The target is a C1 family peptidase from Pseudomonadota.

Target sequence: MAQDIDHLKACLAVGSPFVFGFSVYNSWVGNNSLPVRIPLPTKNDTLEGGHAVLCVGYDDEIRHFRIRNSWGNNVGEDGYFWMPYEYISNTQLADDFWVIKTVRK

Starting binder sequence: MRLTPEQLVEQLDVILEDQGVDEEERKVVVEQFRKYLEENGIPASVIIRILQGGSSGSSPNDSAKEPPYVIILARPEEVLKNQ

Predicted starting complex, target first:
């Protein structure tokens, strides 16, 4: 069962960004490239490790989730990236979804 | 893969920054969250209260009276059930 894209979008629509982990491949982090659109890995790509990020939005026109990274603002688009819907919904690539909600008095 | 306490702490800092919380306040909240996770581990699903405790039981000044945040750590499906 894929992580339900519609449920993740619904979570974002009610104002709840979520944290999750995903498998990082050399197609993204290799050769100093870090493309703004995180490529779907192919079977010839090499797994580099796991990484946790914050998902803050989505764009149905490009079918990508908006990712806030923690590597500073000098990478991606001011520290943000786009992740394909197919990446996040693949249980072999993404897992362990959490909402961290802050409520201020 | 399971997220580590350090990964959750880093993401809380990002969330607070996106909410416009200044760096000084973020450091305090994040460190209290870190201490909670170090002492308790990552819960299965729970509401975590982070009480910003002033230690001023004697009230030498009133600046430390209010906890600034309650942190809720939940699965996305739990958030949607409360709609």
């Amino acid at each position: 069962m894929a992580q339900d894209i519609d449920h993740l979008k619904a979570c974002l629509a009610v104002g709840s960004p979520f944290v999750f982990g995903f498998s990082v491949y050399n197609s993204w982090v290799g050769n100093n490239s870090l493309p703004v659109r995180i490529p779907l890995p192919t079977k010839n790509d090499t797994l580099e490790g796991g990484h946790a990020v914050l998902c803050v939005g989505y764009d149905d026109e490009i079918r990508h989730f908006r990712i806030r990274n923690s590597w500073g603002n000098n990478v991606g688009e001011d520290g943000y990236f786009w992740m394909p819907y197919e990446y996040i919904s693949n249980t072999q690539l993404a897992d362990d979804f959490w909402v961290i909600k802050t409520v201020r008095k | 893969m399971r997220l580590t306490p350090e990964q959750l702490v880093e993401q809380l800092d990002v969330i607070l920054e996106d909410q416009g919380v200044d760096e000084e306040e973020r450091k305090v909240v994040v460190e209290q969250f870190r201490k909670y996770l170090e002492e308790n581990g990552i819960p299965a699903s729970v509401i975590i209260r982070i009480l910003q405790g002033g230690s001023s039981g004697s009230s030498p000044n009133d600046s430390a009276k209010e906890p600034p945040y309650v942190i809720i750590l939940a699965r996305p499906e739990e958030v949607l059930k409360n709609q």

All structures and binding effects described here were predicted by computation, and none was measured.

The first mutant combined M1→A, E10→D, I71→F and L80→I and was predicted to bind about as well as the starting binder, which remained the template. The binder's M1 had rested on the target's G21 and G50, whereas alanine only grazed that area. F71 still lay against the target's T102, I80 kept leucine's contacts with the helix bearing H7, A10 and C11, and position 10 hardly reached the target in either form.

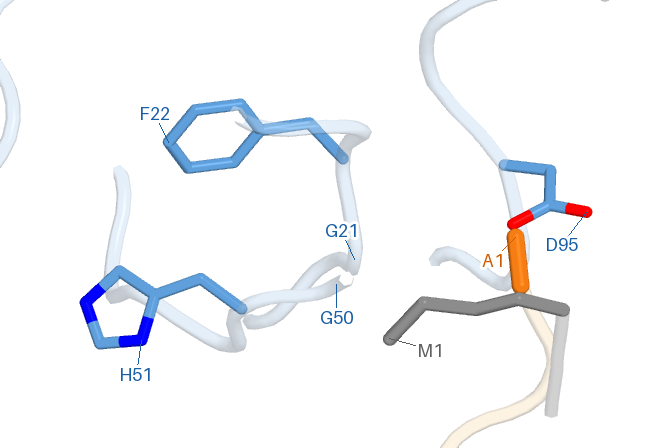
M1→A near the target's G21, G50 and D95, with the old side chain gray, the new one orange and target residues blue. Only one of the repeated predictions is pictured each time, with dashes for its possible hydrogen bonds; some don't hold up in repeat predictions, and the text doesn't count them.

With M1→I, I15→V, A74→I and R75→E, computed binding went down. The binder's R75, in a loop just after its second strand, had formed a salt bridge with the target's D96 and a hydrogen bond to the backbone of F97. Glutamate lost both and brought like charge near D96. In the first helix, the shorter V15 kept the target's L54 but no longer reached I100. These losses may have outweighed the new packing made by both isoleucines.

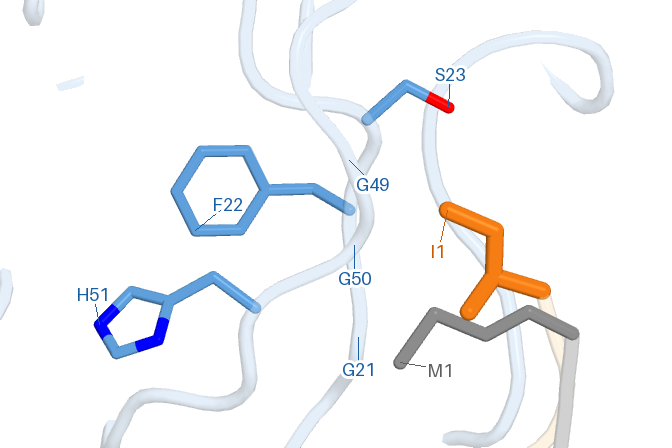
M1→I beside the target's G21, F22, S23 and G50.

The single replacement V79→F was predicted to bind better. From the binder's third helix, valine had packed only against the target's V99, while phenylalanine also reached V14, S16 and K101. The ring probably covered a largely nonpolar patch that valine was too short to fill. This mutant became the template.

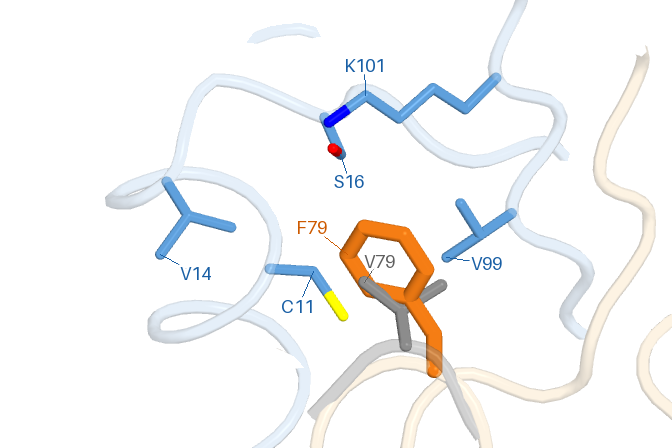
V79→F among the target's V14, S16, V99 and K101.

A mutant carrying L3→H, I15→W, R75→F and F79→S was strongly disfavored by the calculation. No reliable bound arrangement emerged, so its contacts could not be read. It had altered the binder's L3, which lay on the target's V19, F20 and A52, and crowded in a large ring at position 15, while also removing the charge at 75 and the ring at 79. The blame could not be divided among them.

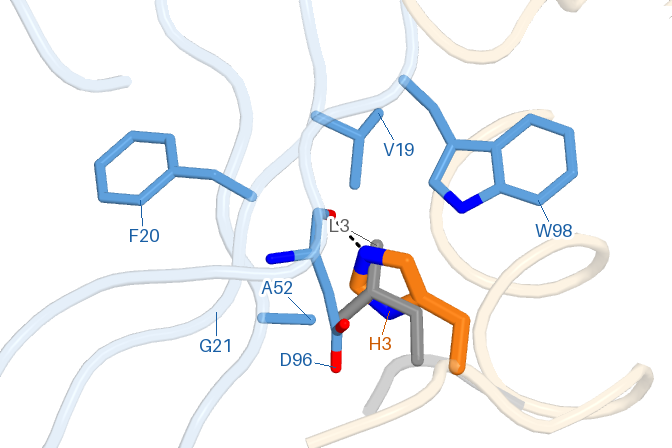
L3→H with the target's V19, F20, A52 and D96.

Together, I42→P, I72→Y, A74→I and R75→P gave a predicted loss. Y72 and I74 preserved the backbone hydrogen bonds that paired the binder's strand with the target's K101 and V99. However, P42 fell away from the target's W98, as did the binder's unchanged L8, and P75 lacked arginine's bonds to D96 and F97.

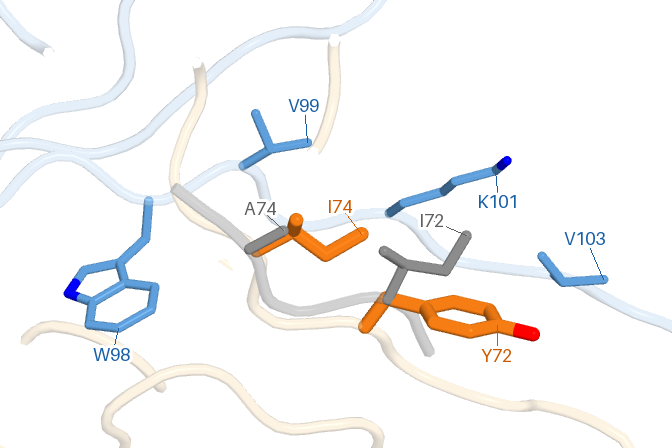
I72→Y and A74→I along the target's W98, V99, K101 and V103.

R75→A alone was predicted to bind more weakly. Alanine barely reached the target's F97 and W98 and could not pair with D96. This isolated the value of the arginine, whose long side chain had offered both a surface for the tryptophan and a positive charge for the aspartate.

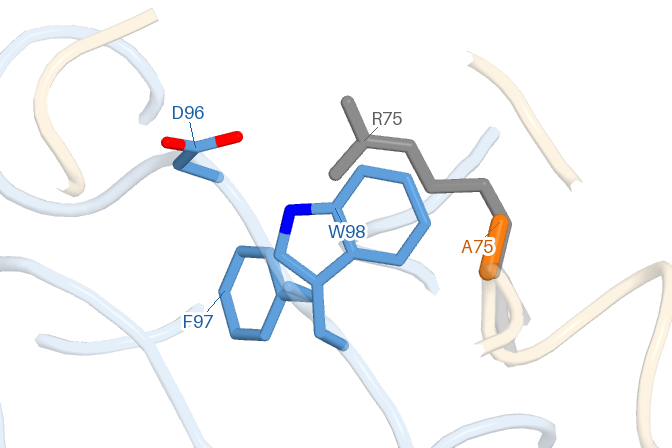
R75→A facing the target's D96, F97 and W98.

Computed binding fell sharply with Q11→E, Y69→E, I71→V and L73→F. The binder's Q11 had packed against the target's V19 and V53, and glutamate kept only V19, possibly because a charge was poorly suited to this nonpolar spot. E69 formed a salt bridge with the target's R104, but the binder's E17 lost its own with R68. Positions 71 and 73 kept their partners, and the contacts did not fully explain so large a drop.

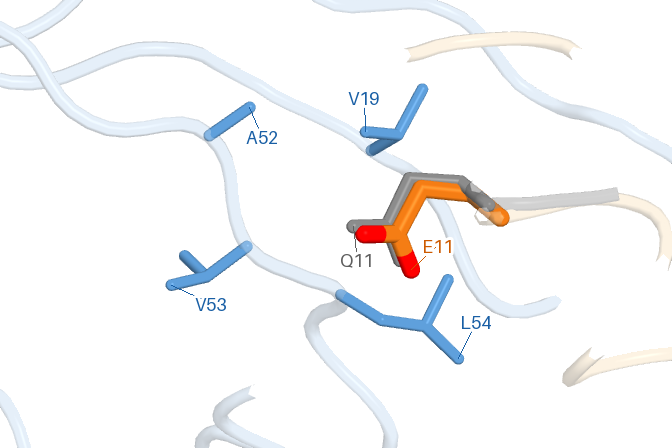
Q11→E beside the target's V19, A52, V53 and L54.

The combination of M1→L, L3→F, I15→D and V70→P was predicted to bind much worse, and no dependable complex was obtained. Aspartate put a charge where the binder's I15 had met the target's nonpolar L54 and I100. Proline, lacking an amide hydrogen, could have broken the strand pairing between the binder's position 70 and the target's V103. Neither explanation was tested separately.

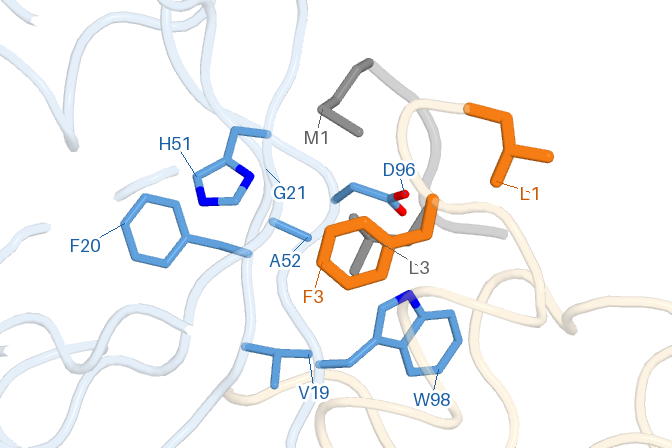
L3→F and M1→L near the target's V19, F20, G21, H51 and W98.

On its own, R75→P was disfavored by the calculation. Proline still packed against the target's W98 but made neither the salt bridge to D96 nor the hydrogen bond to F97. Nonpolar contact alone apparently could not stand in for arginine.

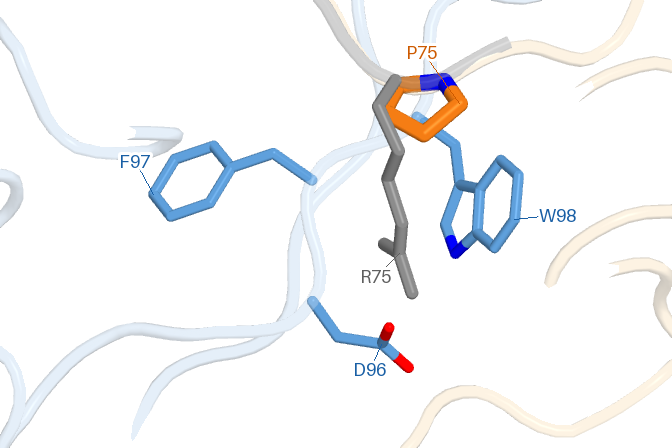
R75→P next to the target's D96, F97 and W98.

Computed binding went up with V14→L, P68→A, V70→L and A74→I, and this mutant became the template. The binder's P68 had merely leaned on the target's K105, whereas A68 formed a backbone hydrogen bond with it, extending the strand pairing. I74 added side-chain packing on the target's V99, L70 kept the backbone bond to V103, and L14 only brushed R68, on which valine had packed. The longer pairing was a plausible source of the gain, but no replacement was isolated, and I74 had also appeared in disfavored mutants.

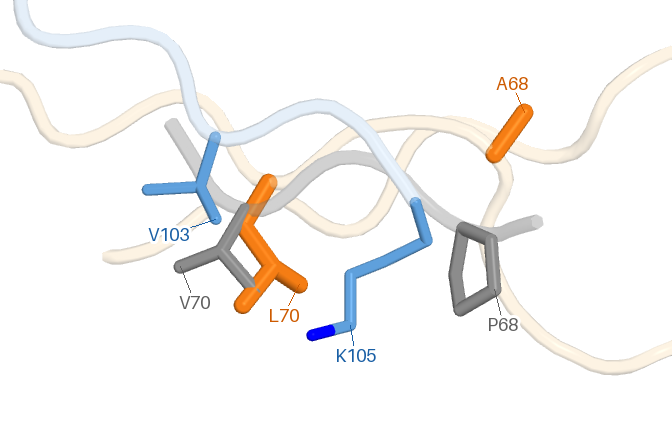
V70→L and P68→A alongside the target's V103 and K105.

L8→P produced a large predicted loss. Leucine, in the binder's first helix, had packed against the target's W98, while proline only grazed I100. The binder's L3 also lost the target's F20, L16 lost T102, and R75 lost its salt bridge to D96. Such scattered changes suggested that proline had distorted the helix as well as removing a nonpolar contact.

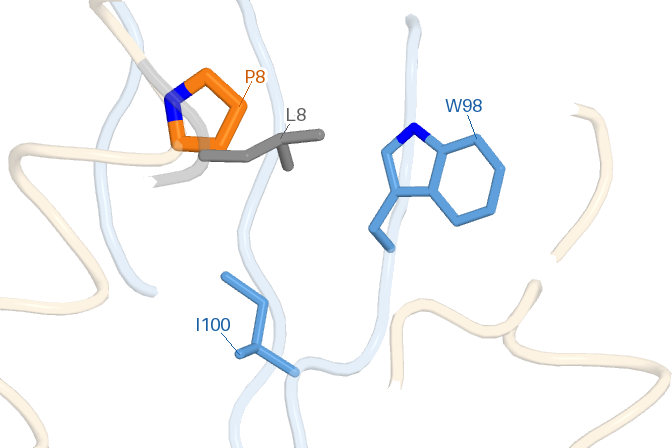
L8→P near the target's W98 and I100.

The mutant with M1→P, D18→Y, Q19→R and I42→P was predicted to bind far more weakly. Y18 traded a salt bridge with the target's R68 for packing on P17 and V56, R19 lost the hydrogen bond to T102, and P1 lost a backbone bond to D95. As in the earlier mutant containing P42, neither that residue nor the binder's L8 held on to the target's W98, hinting that the loop helped to seat the helix.

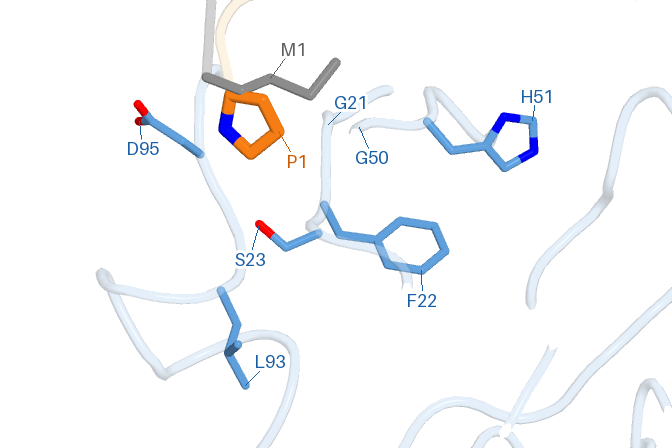
M1→P beside the target's G21, F22, G50 and D95.

L70→F left computed binding essentially unchanged, and the template was kept. Both residues engaged the target's V103 through the backbone, and the ring found no additional partner.

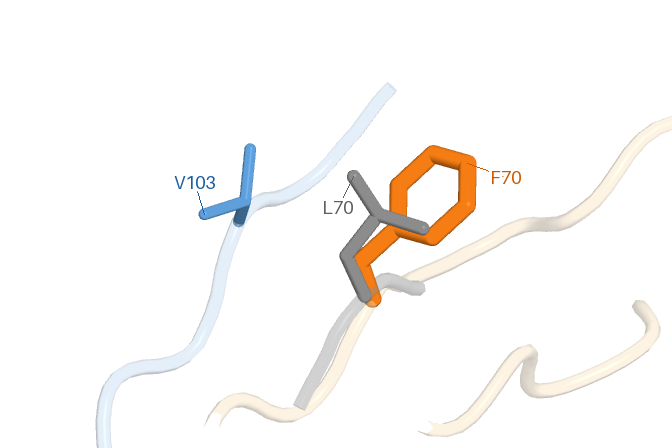
L70→F opposite the target's V103.

A large predicted loss followed L3→F, Q19→R, F79→N and L80→I. N79 made hydrogen bonds to the target's S16 and K101 but gave up the ring's packing on V14, and I80 no longer reached H7. R19 still bonded to the target's T102. F3 spread onto the target's G21 and W98, while the binder's L8 lost W98, perhaps displaced by the ring. The added contacts evidently did not make up for what was disturbed.

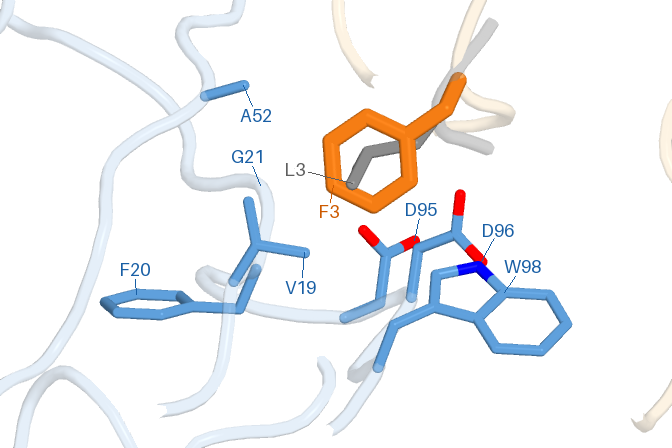
L3→F among the target's V19, F20, G21, A52, D96 and W98.

The calculation disfavored the set R2→E, L3→S, E17→T and E25→A. Serine formed hydrogen bonds with the target's D96 and W98 but vacated the nonpolar surface of V19, F20 and A52. T17 and A25 gave up salt bridges to the target's R68 and R104, respectively, while position 2 stayed marginal. Lost packing, lost charge pairing or both could have been responsible.

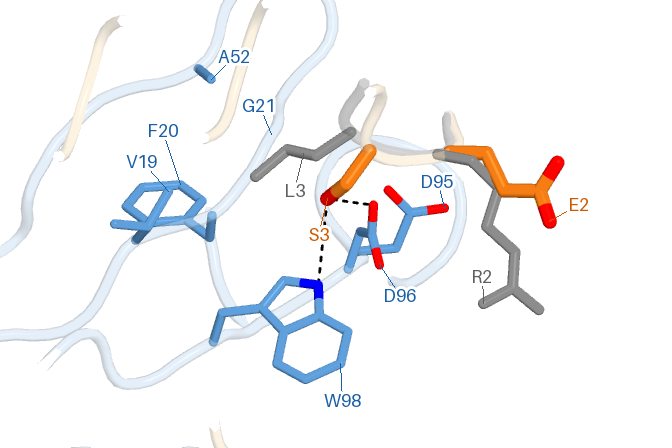
L3→S and R2→E near the target's V19, F20, A52, D96 and W98.

With L70→W, predicted binding was about the same, and the template stayed. Even this large side chain added nothing to the backbone bond with the target's V103, suggesting that it pointed away from the interface.

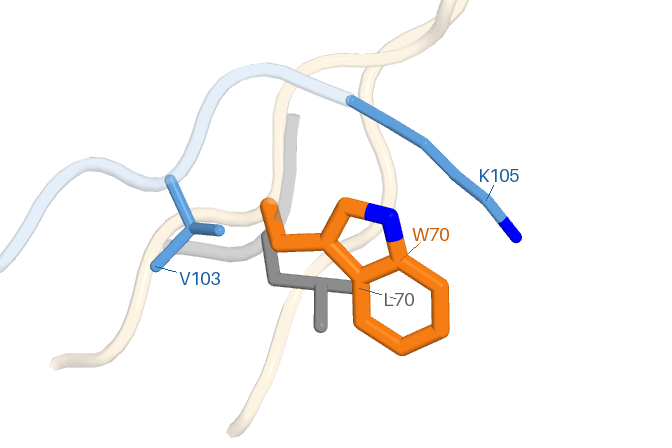
L70→W by the target's V103 and K105.

M1→Q, Q11→A, L14→A and I42→V together made no clear difference to computed binding and were not carried forward. Q1 moved to the target's W98, V42 kept its contact with that residue, and A14 gained a backbone hydrogen bond to R68. A11 lost glutamine's hydrogen bonds to the backbone of the target's A52 and L54, so those bonds were either dispensable or compensated for.

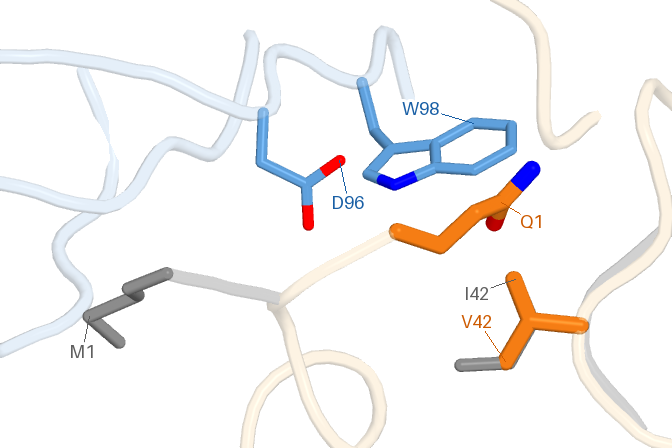
M1→Q and I42→V near the target's D96 and W98, with the old binder laid onto the new pose.

Y69→F was neither favored nor disfavored by the calculation, leaving the template as it was. The ring still packed against the target's R104, and the hydrogen bond that tyrosine had made to it seemed to matter little.

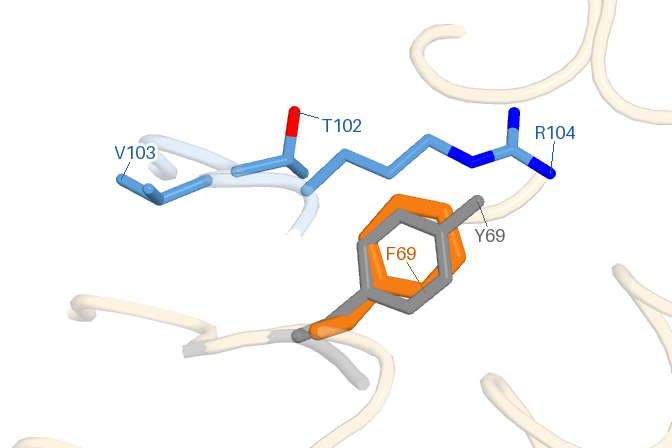
Y69→F beside the target's T102, V103 and R104.

The best design was therefore the template carrying V14→L, P68→A, V70→L, A74→I and V79→F, which was predicted to bind far better than the starting binder.

Final binder sequence: MRLTPEQLVEQLDLILEDQGVDEEERKVVVEQFRKYLEENGIPASVIIRILQGGSSGSSPNDSAKEPAYLIILIRPEEFLKNQ

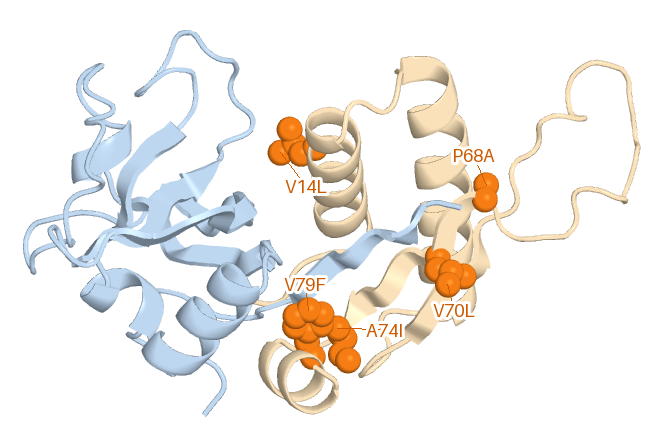
The whole final complex, with the target pale blue, the binder pale orange and the side chains that differ from the start as orange spheres.

Overall, the predictions favored a binder whose strand, from position 68 to 74, paired without interruption with the target's V99 to K105. The clearest side-chain preferences were for phenylalanine at binder position 79, over the target's V14, S16 and V99, and arginine at 75, against D96, F97 and W98. Less directly, the predictions supported aliphatic residues at binder positions 3, 8, 15 and 42, facing the target's V19, L54, W98 and I100, and acidic ones at 17, 18 and 25, facing R68 and R104.

Binder position 70 accepted large rings, 69 did without its hydroxyl, and 1 tolerated alanine or glutamine in combined mutants. The calculation disfavored proline at 8 and every replacement tried at 75. It also disfavored mutants with proline at 42 or 70, a negative charge at 11 or 15, or a polar residue at 3 or 79, although these were only seen alongside other replacements.